The target is the c-di-GMP-binding flagellar brake protein YcgR from Marinobacter, possibly a single domain of it. The site of interest joins nonpolar side chains on its strands, including leucines and a methionine, with the neighbouring loops and both ends of the chain. The binder is a 126-residue nanobody that meets this surface through its CDR1 and CDR3 loops.

Target sequence: MQVNAGIQITDSSGETFTGTCIDLSATGMQLLVDRPMEVGATLSTRMDSADAQVAALETECEVMRCQQQDDGYLLGVNITRLAQ

Starting nanobody: EVQLVESGGGLVQAGDSLRLSCTASGRLASNEAVAWFRQAPGKEREFVSVIRWSDGGTDYADSVRGRFSISADSAKNTVYLQMNSLKPEDTAVYYCAVGLDFPGFDLRAAESYLHWGQGTQVTVSS

Predicted complex (target, then binder):
């Protein structure tokens, strides 16, 4: 599902930054970010829903690929669990 | 990781009842749903029922509506499927699954589900 929404990302060091969630499935995401990330790195994410009645989507993910793009880095991540 | 364990399957006669249980190894989030799917020999896996963790909302496949009832005990991280008036065509392996309850995702579609149990066999003889 194409989403194109802002997403808050927290890396394993606890640093939080913002990217764009391009595409979302039950098992993974494509994220556009301003920095490269290593394959195998773990991330926590938080994405608000456009519907205010729906709780934010919080996930734990693993980076599966990282591709440099004109406007940043495109990450493919697997969702390892949904968090509260 | 969330792990799912199904139980309660068995061999019964047409008209009998069974109750399946699915216990999750960890707490489920409000944006998760728990579903039952089933797969009969030689057939594709099909949706049976779902319960949304946020509000307890439920849905059922037409073939089981009125006969099956899904419920949850959130304190035990457990979902139940009460199956009444069983028919031979209900014979299948029943799978518990946890998936994404989020706008744009179809809770009847297997693609919405991240974690799957190993399945429990239900056999209904005539």
């Amino acid at each position: 599902m194409q989403v194109n929404a802002g997403i808050q990302i927290t890396d394993s060091s606890g640093e939080t930054f913002t990217g764009t969630c391009i595409d979302l499935s039950a098992t993974g995401m494509q994220l556009l970010v301003d920095r490269p990330m290593e394959v195998g790195a773990t991330l926590s994410t938080r994405m608000d829903s456009a519907d205010a009645q729906v709780a934010a989507l919080e996930t734990e993910c693993e980076v599966m690929r990282c591709q440099q793009q004109d406007d940043g880095y495109l990450l493919g991540v697997n969702i390892t669990r949904l968090a509260q | 990781e969330v792990q799912l364990v199904e139980s309660g399957g068995g061999l019964v006669q047409a008209g009998d009842s069974l109750r399946l249980s699915c216990t999750a190894s960890g707490r489920l989030a409000s944006n998760e749903a728990v579903a039952w799917f089933r797969q009969a020999p030689g057939k594709e896996r099909e949706f049976v029922s779902v319960i949304r963790w946020s509000d307890g909302g439920t849905d059922y496949a037409d073939s089981v509506r009125g006969r099956f009832s899904i419920s949850a005990d959130s304190a035990k991280n457990t979902v139940y499927l009460q199956m009444n008036s069983l028919k031979p065509e209900d014979t299948a392996v029943y799978y518990c699954a946890v998936g994404l309850d989020f706008p744009g995702f179809d809770l009847r579609a297997a693609e919405s589900y991240l974690h799957w149990g190993q399945g429990t066999q239900v056999t209904v003889s005539s």

All structures and binding outcomes here are computer predictions, not measurements. Residues are numbered sequentially along each chain, not by an antibody scheme. Each round makes one substitution in the reference, the best design so far, which at first is the starting nanobody.

Round 1 changes L to W at position 100 in CDR3, where the leucine rests against target residues A26, L57 and L82. Upon this substitution, the complex is predicted to form far less readily. The variant has no reliable docked arrangement, so its contacts cannot be read. A plausible inference is that the large indole ring does not fit the space that holds leucine.

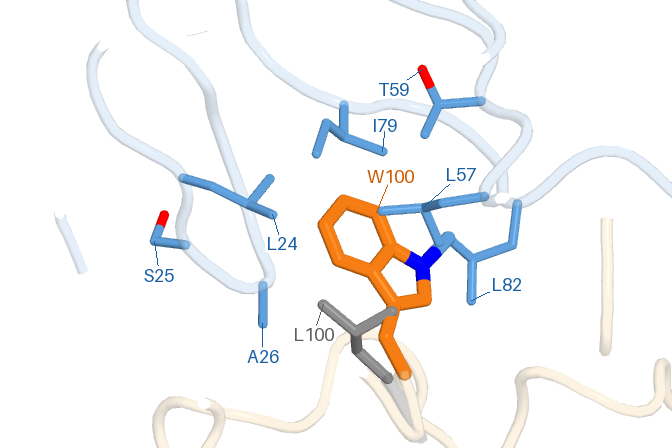
L to W at position 100, with the old side chain in gray, the new one in orange and target residues, including A26, L57 and L82, in blue. In every panel, a dashed line is a polar contact in that particular model; the description keeps to bonds found in a majority of the models.

Round 2 changes G to V at position 104, a CDR3 glycine that only grazes the target's M1. Modelling suggests much poorer binding, and no dependable pose emerges. Glycine can adopt backbone angles that are difficult for other residues, especially beta-branched valine, and the loop may need that freedom.

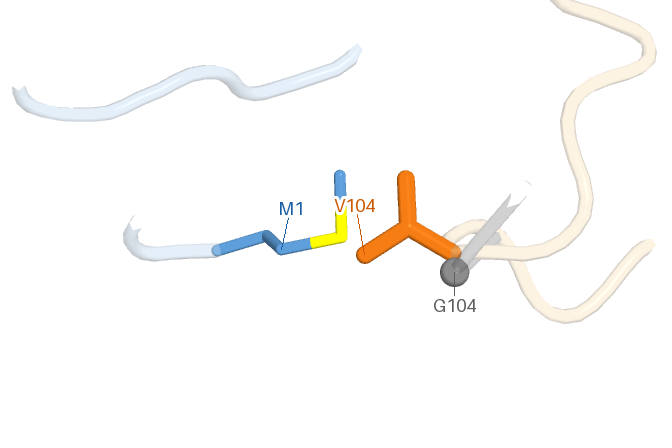
G to V at position 104, overlaid on the reference pose beside target M1.

Round 3 changes G to S at position 99, also in CDR3 and in faint contact with target L82. There is reason to expect much weaker binding. The variant's placement is uncertain, but even a small side chain may crowd the loop next to the nanobody's L100.

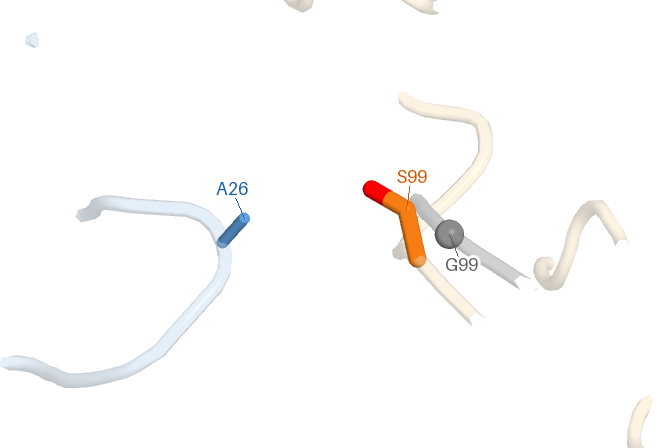
G to S at position 99, shown with target A26.

Round 4 changes N to Y at position 31 in CDR1, where the asparagine forms a hydrogen bond to the backbone of target A56. The predicted consequence is that binding worsens greatly, with no convincing complex. Tyrosine probably cannot reproduce a bond made by a short amide, and its ring needs much more room.

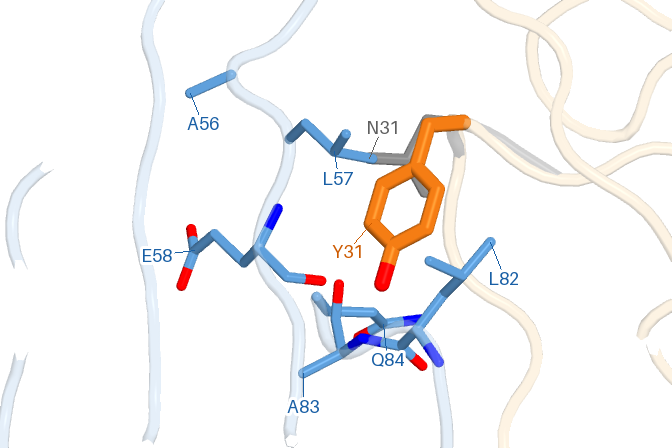
N to Y at position 31, overlaid on the reference pose near target A56, L57 and L82.

Round 5 changes F to W at position 102. This CDR3 phenylalanine lies against target L24, M47, S49, V54 and L57. With tryptophan, the complex is predicted to form more readily, and the variant becomes the reference. The new ring meets the same residues, while the nanobody's L100 trades contact with L82 for contact with L24. The broader aromatic surface likely covers this mostly nonpolar patch more fully.

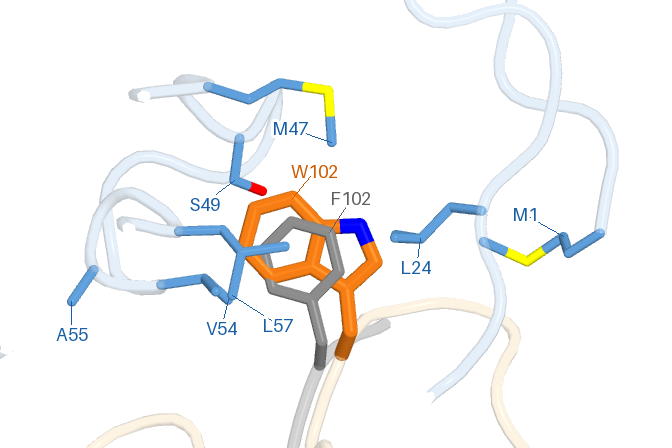
F to W at position 102, among target L24, M47, S49, V54 and L57.

Round 6 changes Y to W at position 113, a CDR3 residue that brushes target A26 and T27. The calculation points to much poorer binding and yields no trustworthy pose. Such slight contacts do not explain the result, though the tyrosine may help support the loop itself.

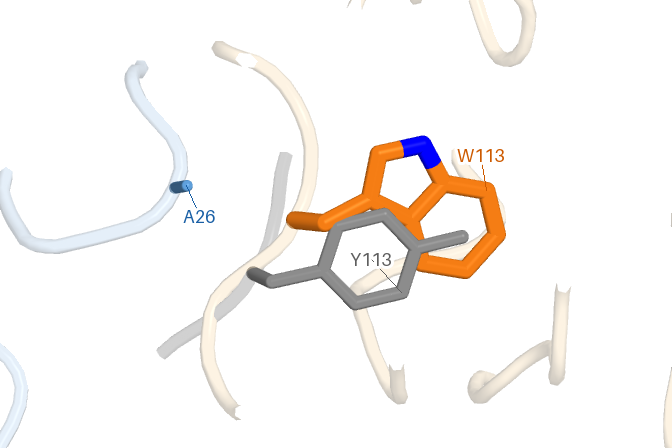
Y to W at position 113, near target A26.

Round 7 changes S to W at position 112, where the CDR3 serine lies at the edge of contact with target A26. Binding is expected to be far weaker. The variant finds no well-defined position on the target, perhaps because tryptophan cannot fill the local role of a small polar residue.

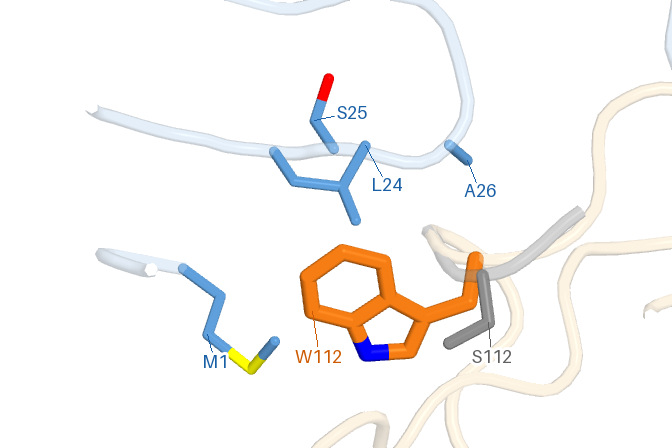
S to W at position 112, near target L24, S25 and A26.

Round 8 changes L to I at position 100, where the reference's leucine now touches target L24, A26 and L57. Here predicted binding improves, and the isoleucine is carried forward with W102. It contacts A26, L57 and L82, exchanging L24 for L82. Since leucine and isoleucine are the same size, the gain probably comes from shape: branching nearer the backbone may suit the gap between these nonpolar residues.

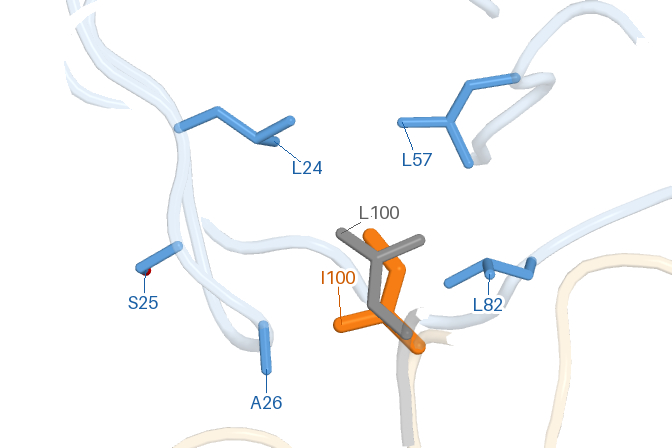
L to I at position 100, among target L24, A26, L57 and L82.

Round 9 changes L to D at position 114 in CDR3, where the leucine leans on target T27 and I79. Upon this substitution, the modelled complex forms less readily. The aspartate touches A26 instead, and the nanobody's I100 loses L57. A short, charged side chain is likely a poor replacement for the hydrocarbon surface that met I79.

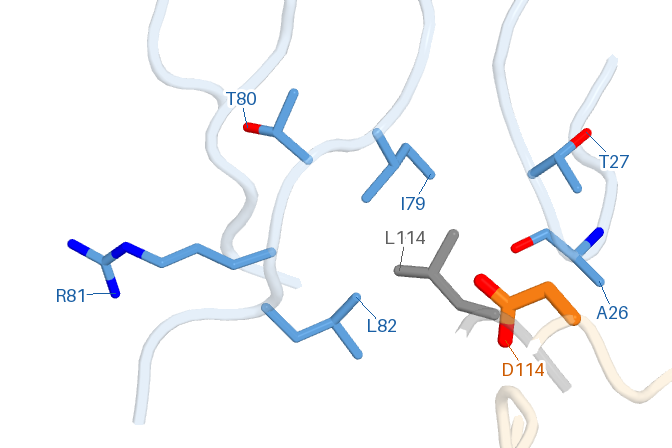
L to D at position 114, near target A26, T27 and I79.

Round 10 changes G to A at position 104, the glycine that skims target M1. Modelling indicates far poorer binding. The alanine does make fuller contact with M1, so added contact need not mean a better design. As with valine, the cost may lie in the conformation of the loop.

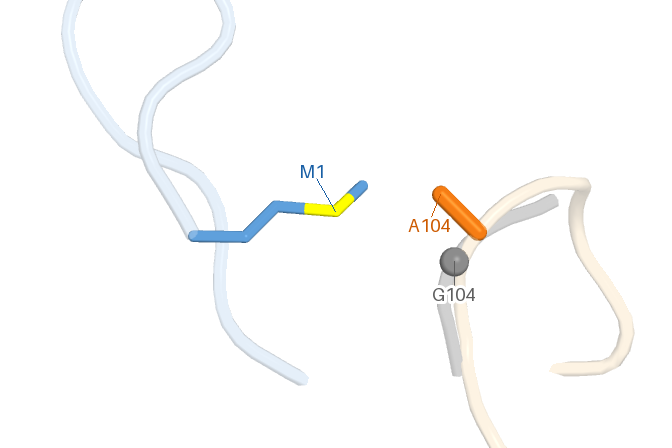
G to A at position 104, beside target M1.

Round 11 changes S to G at position 112, removing the side chain from a residue that lightly touches target A26. There is reason to expect much weaker binding. The marginal contact with A26 remains, but the nanobody's I100 parts from L57. Bulk cannot be the whole explanation at this position, and the serine may help hold CDR3 in shape.

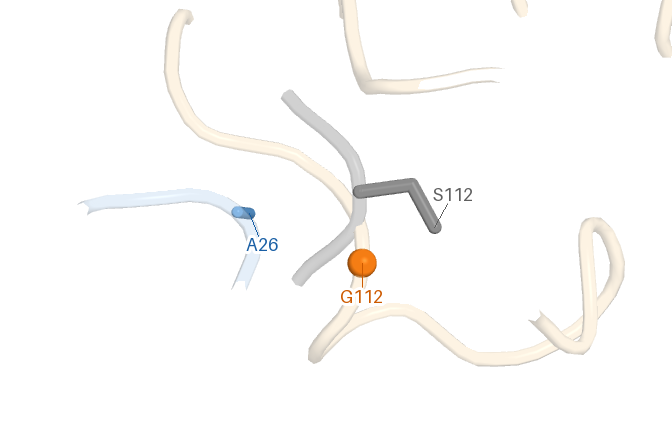
S to G at position 112, beside target A26.

Round 12 changes S to N at position 30, a CDR1 serine that grazes target A55 and Q84. In the prediction, binding holds at about the same level, and the reference is kept. The asparagine has no persistent contact with the target, which suggests that the serine's contacts contribute little.

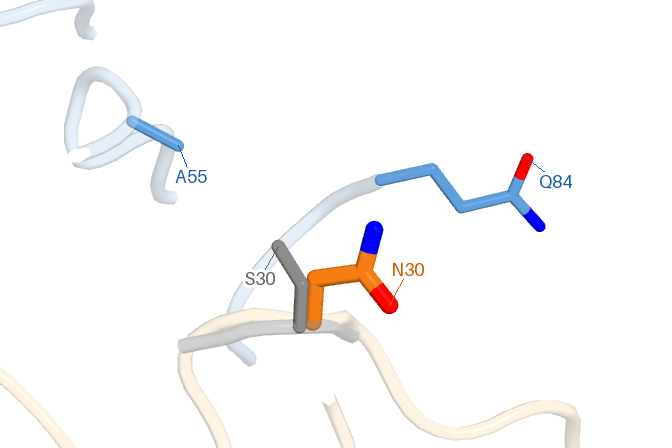
S to N at position 30, near target A55 and Q84.

Round 13 changes F to L at position 105, where the CDR3 phenylalanine covers target M1, L24 and S25. With leucine, the complex is predicted to form far less readily, and its geometry is unresolved. Hydrophobicity alone appears insufficient, as spanning these residues may take a broad, flat ring.

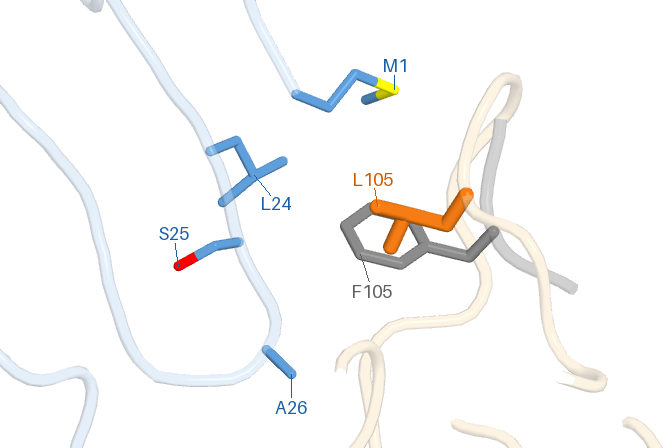
F to L at position 105, near target M1, L24, S25 and A26.

Round 14 changes G to N at position 104, the glycine just within reach of target M1. The calculation suggests much poorer binding. Contact with M1 stays slight, and the nanobody's I100 loses L57. Asparagine tolerates some backbone angles typical of glycine, yet it joins valine and alanine in faring badly, so the position may require having no side chain at all.

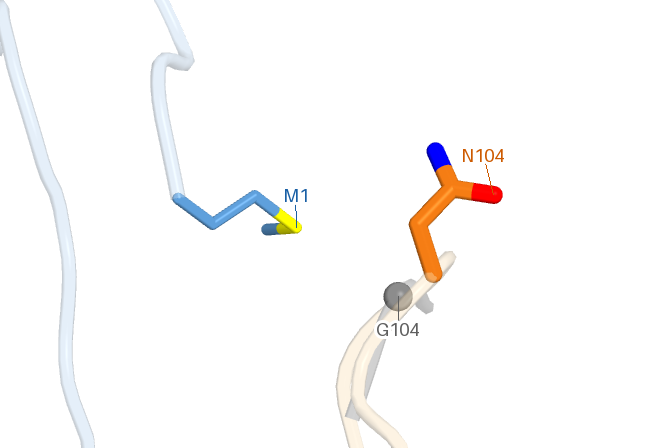
G to N at position 104, beside target M1.

Round 15 changes A to V at position 29 in CDR1. In the reference, this alanine makes only glancing contact with L82, A83 and Q84 at the target's C-terminus. Binding is expected to be stronger, and V29 joins I100 and W102 in the new reference. The valine sits firmly against Q84, and its extra methyl groups probably bridge a gap that alanine leaves open.

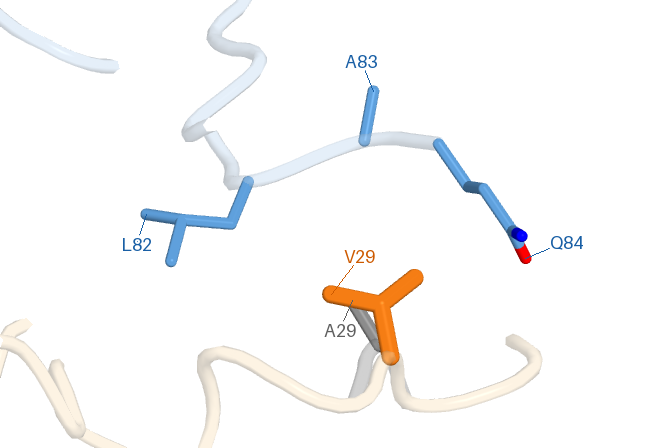
A to V at position 29, near target L82, A83 and Q84.

Round 16 changes S to I at position 30, where the serine now brushes only target A55. Predicted binding stays about level, so the serine remains. Isoleucine touches A55 just as lightly. Elsewhere the nanobody's V29 and I100 gain L82 and its W102 gains M47, with no clear benefit. Position 30 seems peripheral enough to accept either polar or nonpolar side chains.

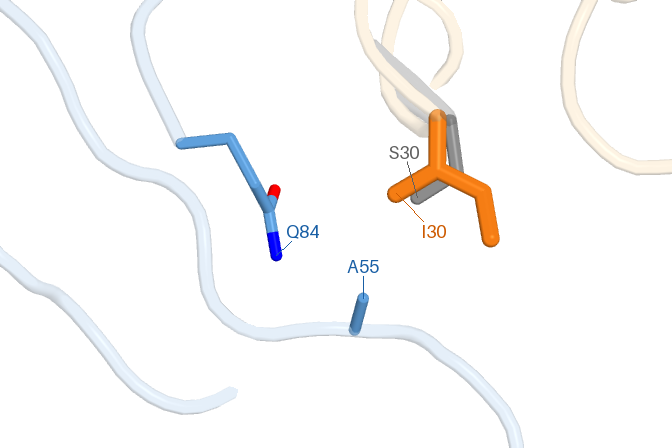
S to I at position 30, near target A55 and Q84.

Round 17 changes S to N at position 112, the serine bordering target A26. Upon this substitution, the modelled complex forms far less readily. The asparagine still only grazes A26, while the nanobody's V29 gains L82 and its I100 loses L57. Larger, smaller and similarly polar replacements all fare badly, which suggests a structural role for serine that its target contacts do not reveal.

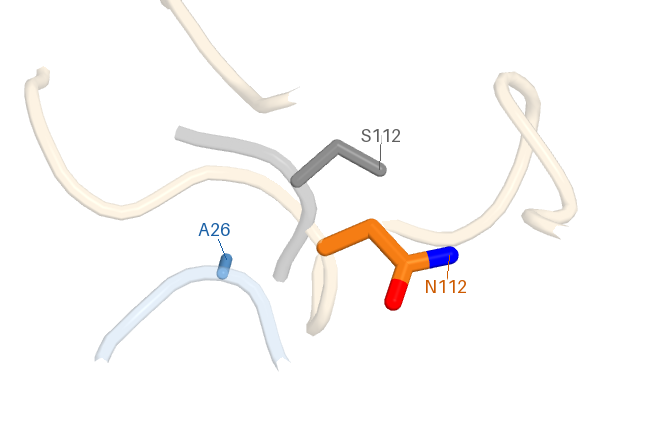
S to N at position 112, beside target A26.

Round 18 changes W to H at position 102. In the current reference, the tryptophan spreads across target D48, S49, V54, A56 and L57. Modelling suggests far poorer binding. Histidine retains only L57, and although the nanobody's I100 gains L82, its N31 loses both contact with L57 and a backbone hydrogen bond, which in this reference goes to A55. The smaller, more polar ring probably covers too little of the patch to steady the neighbouring contacts.

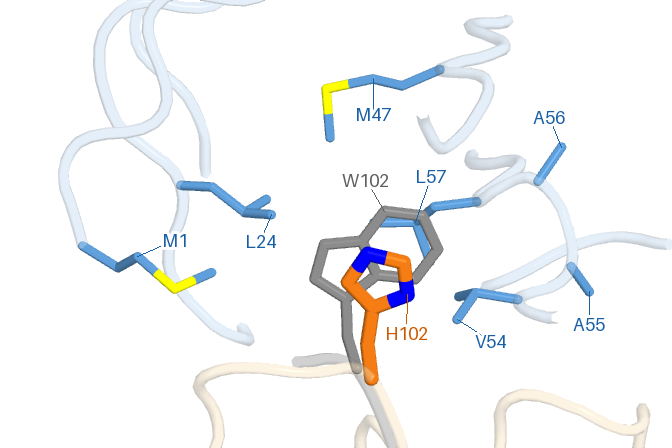
W to H at position 102, near target V54, A55, A56 and L57.

The best design overall is the reference from round 15, with A to V at position 29, L to I at position 100 and F to W at position 102. It is predicted to bind far better than the starting nanobody, and its interface is modelled with confidence.

Final nanobody: EVQLVESGGGLVQAGDSLRLSCTASGRLVSNEAVAWFRQAPGKEREFVSVIRWSDGGTDYADSVRGRFSISADSAKNTVYLQMNSLKPEDTAVYYCAVGIDWPGFDLRAAESYLHWGQGTQVTVSS

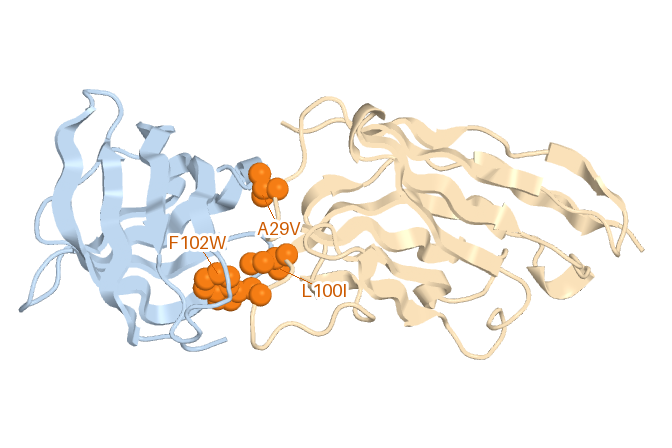
The whole final complex, with the target in pale blue, the nanobody in pale orange and the side chains that differ from the start as orange spheres.

Against this target, the predictions favor closely fitted nonpolar side chains on CDR3. Position 102 does best with a large aromatic, tryptophan, over target S49, V54, A56 and L57, with the nanobody's P103 also meeting V54. Position 100 prefers compact, branched isoleucine against A26 and L57. Position 105 calls for phenylalanine across the target's M1 and L24 to A26, and position 114 for a nonpolar residue such as leucine against T27 and I79. In CDR1, the favored arrangement is valine at 29 against Q84 and asparagine at 31 bonding to the target backbone. The nanobody's E32 touches L82 but is untested, as is P103, while position 30 tolerates both replacements tried.

The predictions disfavor excess bulk at 31 and 100, smaller side chains at 102 and 105, and a negative charge at 114. They also favor leaving the nanobody's G99, G104, S112 and Y113 alone. These residues hardly touch the target, yet every substitution tried there sharply weakens predicted binding, probably because they shape the loop that presents the main contacts.